The target is a cold-shock domain (CSD) protein from Alphaproteobacteria, and the binder is an antibody Fv.

Target sequence: MNDRKSGKAVRKKITATVKFFDEAKGFGFVSPEDGSPDAFVHISVLQDTSYTELAEGMRIVCDLADGDRGPQVAAIHEPEDGEVAAPVGQAVEIEGVVVTFVPEHKYGFVAPDGGGKEVFLHIKMLERSEVDMEKFGIDARVRCVVRRGLKGPIADSLELI

Starting design: VH: QVQLVQSGAEVKKPGASVKVSCKAFGYNFTDYFIHWVRQAPGQGLEWVGWIVPEIGFANYAQKFQGRVTMTRDTSISTAYMELSRLRSDDTAVYYCARGAQRPLAFDIWGQGTMVTVSS VL: DIQMTQSPSSVSASVGDRVTIACRASESISNRLNWYQQRPGKAPQLLIYAASNLQSGVPSRFSGSGSGTDFTLTINSLQPEDFATYYCQQAKGTSVTFGGGTKLEIK

Co-folded model of the target and the binder:
């Protein structure tokens, strides 16, 4: 009987619905649409994605790996269209530092000085804000106008400071 | 005052098991991951795994898969690491550490538990 | 797993010196890098998180920089209490790895 789990068995591009995600505790669960058991989501899996949060009921496409205590999300994929949710709600100005910049996938993140959720940046917003892309990058100090988007806070404009 | 307090030193023979405890004080135990990190004498730090205290979900370094089990008892704010089929190269100080949420960093460490494996 | 390579493995320096310690990741980890200080016989202590942010209570003579694969810890004007071993640690994955450590010794 071969019942060993290596943690290397990966099921790719599975659609799942977010059951919950507790940002303060750093974990949550998703329910795969194929009927397989709920899968654990570690907060670090979000760090290289455009997601700043996982709201209950969101549908995501992810890779699942087997683990000792049940399936775990190994990766979360970006939406195929690359769609950026339009900003809504009240504008808030923040200062912070660029912590992620992935130009080949057209996004980045700013960590606010005061803490809280990282702010999503789309490369088209950087272009509209006329940001000097030769000076822009990880560790850059920035001021952003921030509004809430569907996946969390999103920068409406940005300037280097 | 936030702290992690570990059980005392252990001496074991090869093939035995050891269970190290880590009790949390001064914060809500279920709000943070607990990590286990070991350090052989004169060597660097080696991550063993983490546990989510609220639900008991755990993730282990591949090197320890099949030999390590991490558990907790939330009623006494205590995490446990059990390592089985001990070998002499498991001789190390074993630390527990609290995982802060963003970025994942170990902001509070236990004092360490020396585990000596000798014949 | 993401391998972390520290250099040098040891360095000798005098009080007042400026010292830099390097850490390289085997793949990009953006800014997901932490630094720890370990004094002899003690548990490690968090020094810097997210590449460049000083933990509360850490003196301003410590600084971190870098992103992607190459990171640097700098200590300006070394003090006697800074003679310790320093470890980098990647925080990108759900699994954790440390660098091999850099021992800072008094000259």
């Amino acid at each position: 009987m071969n019942d060993r789990k290596s943690g290397k068995a990966v099921r790719k591009k599975i659609t799942a619905t977010v059951k919950f995600f507790d940002e303060a505790k750093g974990f949550g669960f998703v329910s795969p649409e194929d009927g397989s058991p709920d899968a654990f989501v570690h907060i670090s899996v979000l760090q290289d994605t455009s997601y700043t949060e996982l709201a209950e009921g969101m549908r995501i496409v992810c890779d699942l790996a087997d683990g000792d205590r049940g399936p775990q999300v190994a990766a979360i994929h970006e939406p195929e269209d690359g769609e950026v949710a339009a900003p809504v709600g009240q504008a808030v100005e923040i200062e912070g530092v660029v912590v992620t910049f992935v130009p080949e996938h057209k996004y980045g993140f700013v960590a606010p000085d005061g803490g809280g959720k990282e702010v999503f940046l789309h490369i088209k917003m950087l272009e509209r804000s006329e940001v000097d892309m030769e000076k822009f990058g990880i560790d850059a100090r920035v001021r952003c106008v921030v509004r809430r988007g569907l996946k969390g806070p999103i920068a409406d404009s940005l300037e280097l400071i | 005052q936030v702290q992690l307090v570990q059980s005392g030193a252990e001496v074991k023979k090869p093939g035995a098991s050891v269970k190290v405890s880590c009790k949390a004080f001064g914060y809500n135990f279920t709000d943070y991951f607990i990590h286990w990190v070991r350090q052989a004498p004169g060597q660097g730090l080696e991550w063993v795994g983490w546990i989510v205290p609220e639900i008991g979900f755990a993730n282990y370094a591949q090197k320890f898969q099949g030999r390590v089990t991490m558990t907790r008892d939330t009623s006494i704010s205590t995490a446990y690491m059990e390592l089985s089929r001990l070998r002499s190269d498991d001789t190390a100080v074993y630390y527990c550490a609290r995982g802060a949420q963003r970025p994942l960093a170990f902001d509070i460490w236990g004092q360490g538990t020396m585990v000596t494996v000798s014949s | 797993d993401i391998q972390m390579t520290q250099s040098p493995s040891s360095v000798s320096a005098s009080v007042g010196d400026r010292v830099t310690i390097a850490c390289r990741a085997s793949e990009s980890i953006s800014n997901r890098l932490n630094w720890y200080q370990q004094r002899p016989g003690k548990a490690p202590q968090l020094l810097i998180y997210a590449a460049s942010n000083l933990q509360s209570g850490v003196p301003s003579r410590f600084s971190g920089s870098g992103s992607g694969t190459d990171f640097t810890l700098t200590i300006n004007s070394l003090q006697p209490e800074d003679f310790a071993t320093y470890y980098c640690q990647q925080a990108k994955g759900t699994s954790v790895t440390f660098g091999g450590g850099t021992k800072l010794e008094i000259k």

The target site combines an aromatic strand surface (F27, F29, F40, H42), a helical stretch around S44 and Q47, and charged loops bearing E23, K25, D48 and R69.

Numbering runs sequentially along each chain. Binder residues are marked heavy-chain or light-chain; unmarked residues belong to the target. All structures and binding effects here are computed predictions, not experimental measurements.

## Variant 1: heavy-chain 57

What does heavy-chain F57→Y do in CDR-H2?

Result: It ranks higher and becomes the current lead. The ring still rests against F40 and R69, but now also meets G70 and hydrogen-bonds to its backbone and to Q72. The added hydroxyl probably suits this polar edge of the aromatic surface.

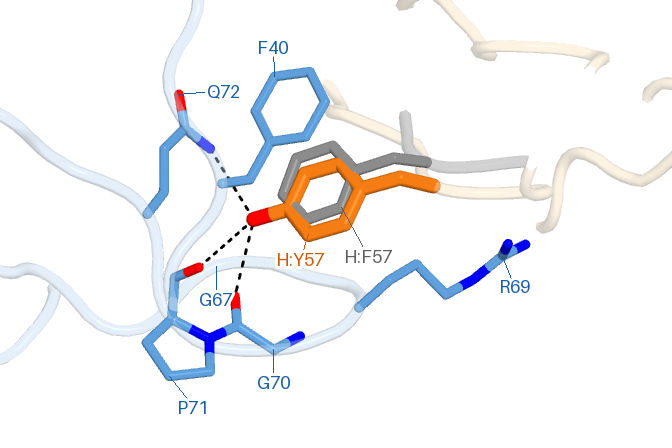
Heavy-chain F57→Y near F40, R69, G70 and Q72, with the old side chain gray, the new orange and target residues blue. Each close-up shows one of several predicted models, with close polar atoms joined by dashes; the text counts only contacts that most of the models share.

## Variant 2: light-chain 94

How does light-chain T94→N fare in CDR-L3?

Result: The ranking is essentially unchanged, so threonine stays. Both residues contact H42. Asparagine trades a backbone hydrogen bond to S44 for a hydrogen bond to Q72, plausibly an even exchange.

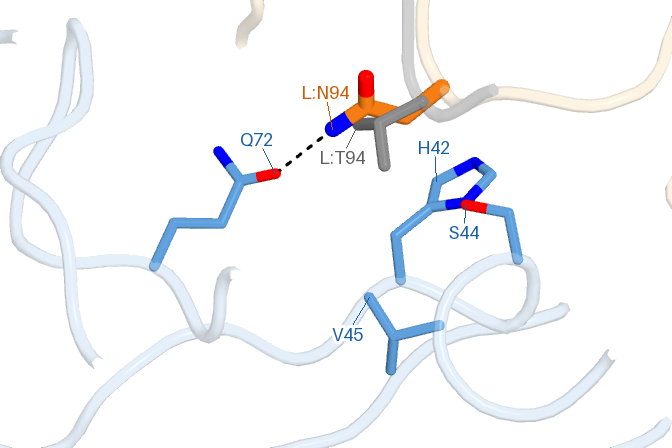
Light-chain T94→N beside H42, S44 and Q72.

## Variant 3: heavy-chain 102

What follows from heavy-chain R102→Y in CDR-H3?

Result: The variant ranks far lower than the current lead. Arginine forms a salt bridge with E23, whereas neutral tyrosine only grazes Q47, and the binder shifts position. The charge pair may help set its orientation.

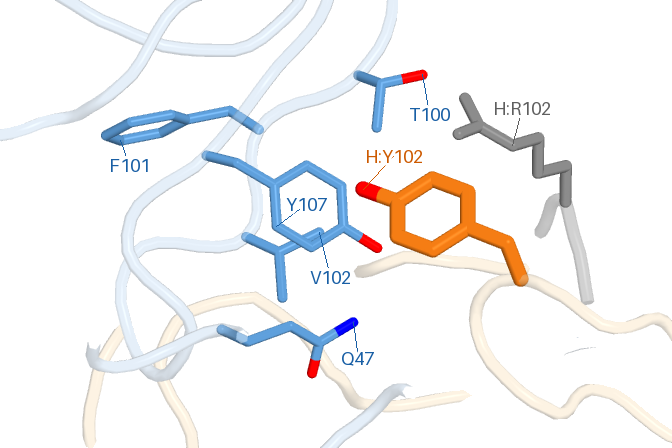
Heavy-chain R102→Y, with the old binder overlaid on the new pose, near target Q47, F101 and Y107.

## Variant 4: heavy-chain 59 and 101

What happens with heavy-chain N59→D/Q101→Y, spanning CDR-H2 and CDR-H3?

Result: The pair is inferior by the score and is dropped. Aspartate keeps the hydrogen bond to Q72, and tyrosine adds I43 to glutamine's K25 and G26 contacts. However, heavy-chain A58 loses contact with R69, and heavy-chain Y60 loses its backbone hydrogen bond to D68. This comparison cannot separate the two substitutions.

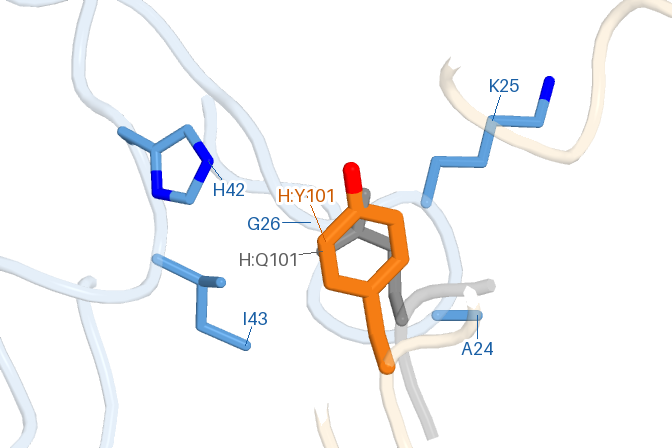
Heavy-chain Q101→Y near K25, G26 and I43.

## Variant 5: heavy-chain 59

What does heavy-chain N59→D do alone?

Result: It is expected to reduce affinity, so asparagine remains. The Q72 hydrogen bond fades to a marginal contact, and the same neighboring contacts with R69 and D68 disappear. A negative charge near D68 may be unwelcome, which could also account for the preceding result.

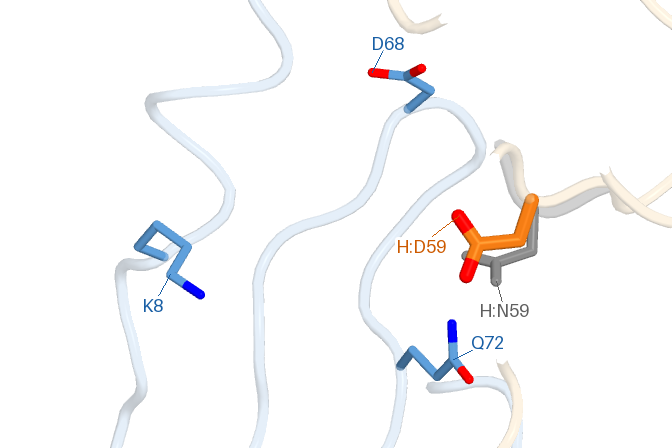
Heavy-chain N59→D near K8, D68 and Q72.

## Variant 6: heavy-chain 52

How does heavy-chain V52→Q in CDR-H2 compare?

Result: Superior by the score, it is carried forward. Valine touches F27 and F40, while glutamine touches only F27. Meanwhile, heavy-chain F33 picks up F40, heavy-chain Y57 settles against Q72, and heavy-chain Q101 hydrogen-bonds to the K25 backbone. The benefit may therefore come through neighboring residues.

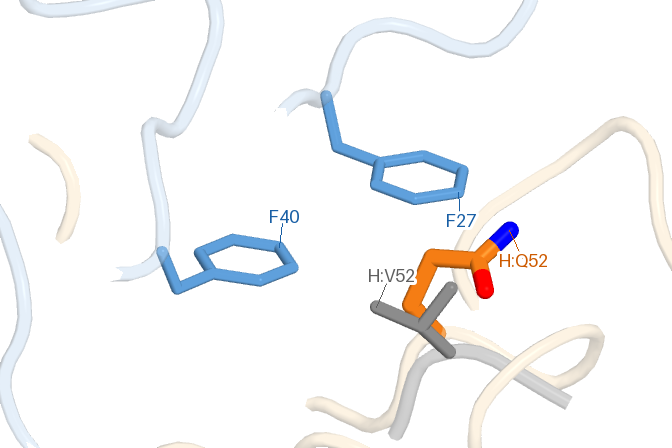
Heavy-chain V52→Q beside F27 and F40.

## Variant 7: heavy-chain 59

What is the effect of a positive charge, heavy-chain N59→R?

Result: It ranks far below the current lead. Asparagine now only brushes D68 and Q72, while arginine sits near K8, probably causing repulsion. Hydrogen bonds rearrange, with some gained but others lost, including that from heavy-chain Y60 to R69. With both K8 and D68 nearby, a neutral residue seems to fit best.

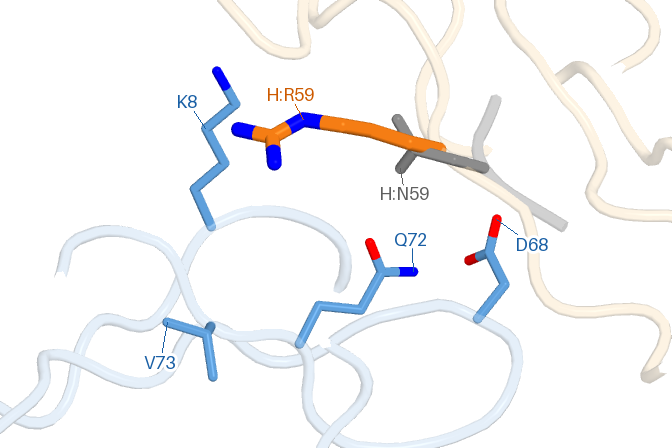
Heavy-chain N59→R near K8, D68 and Q72.

## Variant 8: light-chain 93

Where does light-chain G93→Q in CDR-L3 rank?

Result: It ranks lower, and glycine is retained. Neither residue makes much contact with S44, but the flanking light-chain K92 and light-chain T94 lose backbone hydrogen bonds to Q47 and S44, respectively. Glycine may permit the loop shape those bonds require.

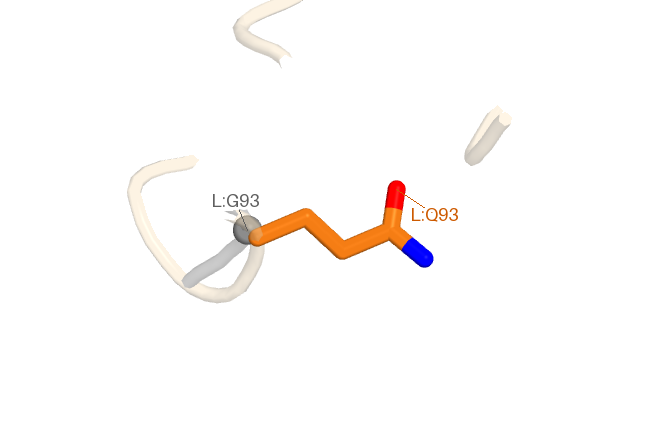
Light-chain G93→Q, with no target residue close enough to draw.

## Variant 9: heavy-chain 52 and 102

What comes of combining heavy-chain Q52→L/R102→K?

Result: The pair is expected to reduce affinity sharply and is discarded. Leucine keeps F27 and adds F40, but lysine holds no stable contact in place of arginine's E23 salt bridge. Two light-chain backbone bonds to Q47 also vanish. Arginine's reach and geometry may matter beyond its charge, although neither substitution is tested alone.

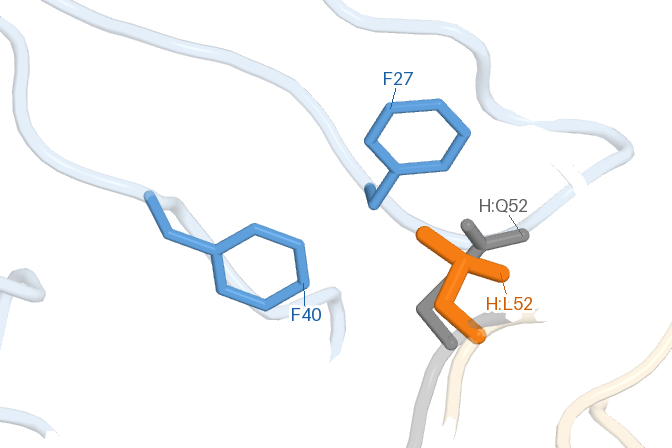
Heavy-chain Q52→L beside F27 and F40.

## Variant 10: heavy-chain 50 and 57

How does the design respond to heavy-chain W50→N/Y57→E in CDR-H2?

Result: It is far inferior to the current lead by the score. Tryptophan covers F40 and H42, and tyrosine spans F40 and the R69 loop. The variant cannot be placed reliably, so its contacts are unknown. Lost aromatic packing is a likely cause, with each substitution's share unresolved.

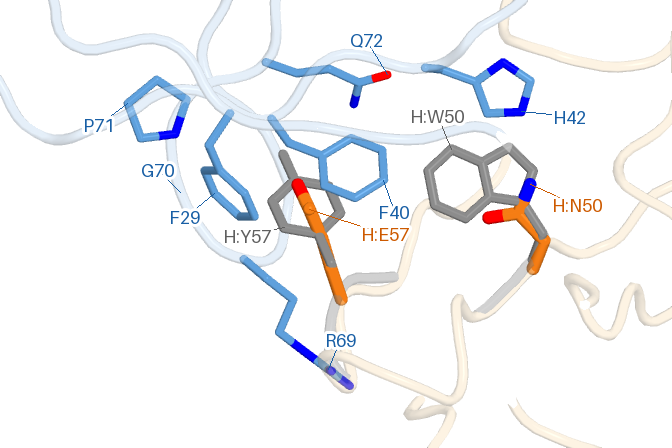
Heavy-chain W50→N/Y57→E overlaid on the earlier pose, near F40, H42 and R69.

## Variant 11: heavy-chain 55

What does heavy-chain I55→N change in CDR-H2?

Result: The design ranks much lower, so isoleucine stays. It nestles against F27, F29 and F40, whereas asparagine yields no dependable binding geometry. A polar amide is probably a poor partner for this hydrophobic cluster, despite its similar size.

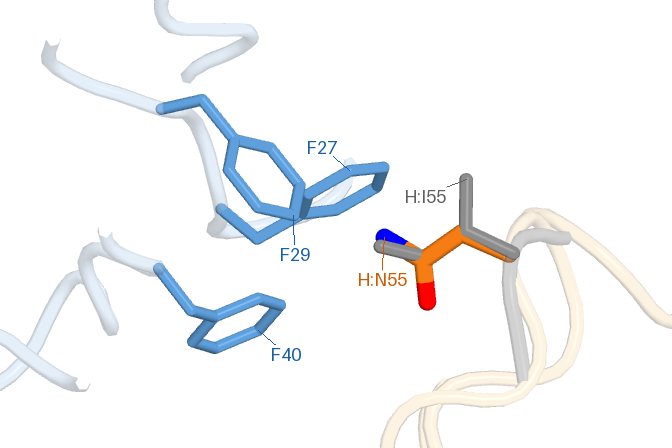
Heavy-chain I55→N overlaid on the earlier pose, beside F27, F29 and F40.

## Variant 12: heavy-chain 33 and 104

How does heavy-chain F33→N/L104→K, in CDR-H1 and CDR-H3, fare?

Result: Expected to reduce affinity greatly, it is not kept. Phenylalanine lies against G26, F40 and H42, and leucine against I43, S44 and Q47. With polar replacements, the binder's placement is uncertain. Losing either hydrophobic side chain, or both, could be responsible.

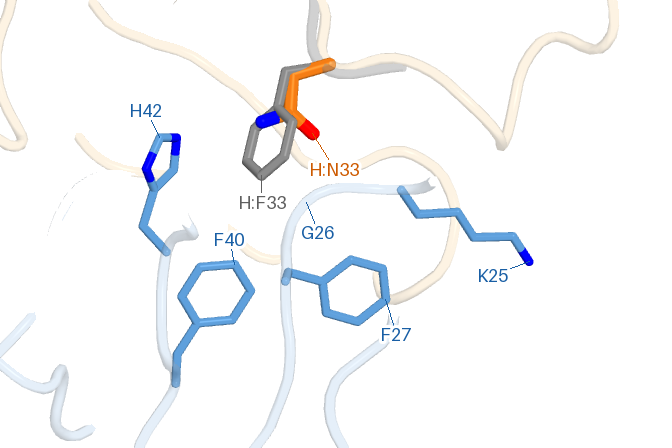
Heavy-chain F33→N overlaid on the earlier pose, near G26, F40 and H42.

## Variant 13: light-chain 32

What happens with light-chain R32→I in CDR-L1?

Result: It ranks lower than the current lead. Isoleucine still touches Q47 but cannot reproduce arginine's hydrogen bond to it or the salt bridge with D48. CDR-L3 backbone bonds to Q47 and S44 also disappear, suggesting that this region needs polar partners.

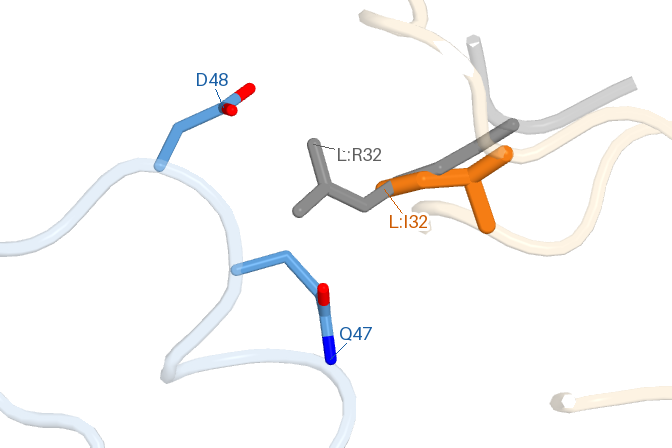
Light-chain R32→I beside Q47 and D48.

## Variant 14: heavy-chain 101 and 106

What does heavy-chain Q101→V/F106→L do in CDR-H3?

Result: The pair is expected to enhance affinity and becomes the current lead. Valine gives up glutamine's hydrogen bond to the K25 backbone but extends packing from K25 to G26 and I43. Heavy-chain Y57 gains a hydrogen bond to Q72. Heavy-chain position 106 has no consistent target contact before or after, yet could act indirectly, so the credit belongs to the pair.

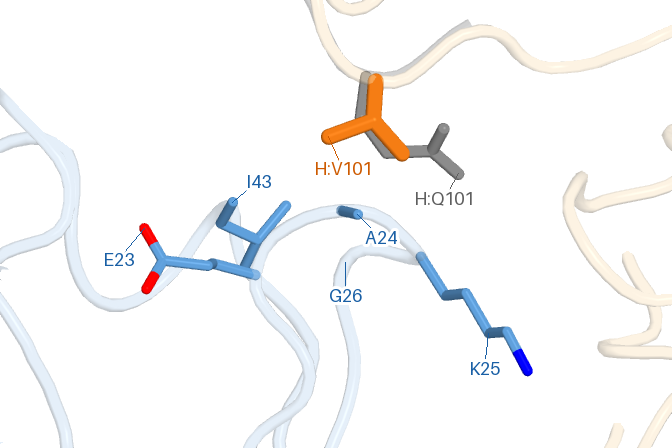
Heavy-chain Q101→V near K25, G26 and I43.

## The final design

The best design carries heavy-chain V52→Q/F57→Y/Q101→V/F106→L. It ranks far higher than the start, and its interface is predicted with moderate confidence.

Final sequence: VH: QVQLVQSGAEVKKPGASVKVSCKAFGYNFTDYFIHWVRQAPGQGLEWVGWIQPEIGYANYAQKFQGRVTMTRDTSISTAYMELSRLRSDDTAVYYCARGAVRPLALDIWGQGTMVTVSS VL: DIQMTQSPSSVSASVGDRVTIACRASESISNRLNWYQQRPGKAPQLLIYAASNLQSGVPSRFSGSGSGTDFTLTINSLQPEDFATYYCQQAKGTSVTFGGGTKLEIK

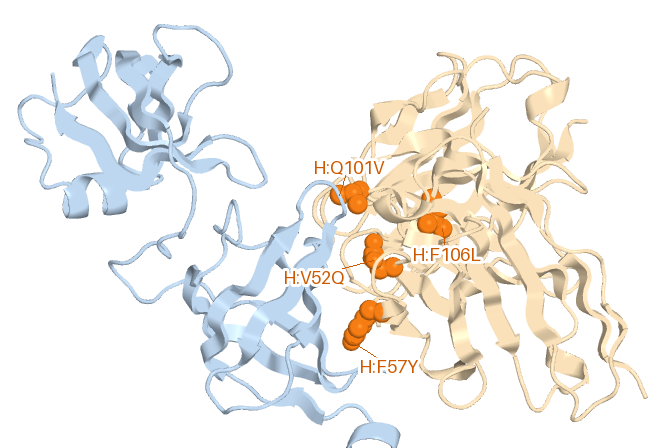
The final complex, with the target pale blue, the binder pale orange and substituted side chains as orange spheres.

## What this target wants

The predictions favor hydrophobic cover for the aromatic surface, supplied by heavy-chain F33, W50 and I55, with heavy-chain Y57 hydrogen-bonding at its edge. They prefer glutamine at heavy-chain 52 and support heavy-chain V101 and L106 together, while heavy-chain L104 covers the helix.

Around Q47 and D48, they favor positive, hydrogen-bonding light-chain R32 and glycine at light-chain 93. Arginine is also preferred at heavy-chain 102, although its E23 salt bridge is not among the final modelled contacts.

They disfavor either charge at heavy-chain 59, a nonpolar replacement for light-chain R32, and small polar or charged replacements for the central hydrophobic residues.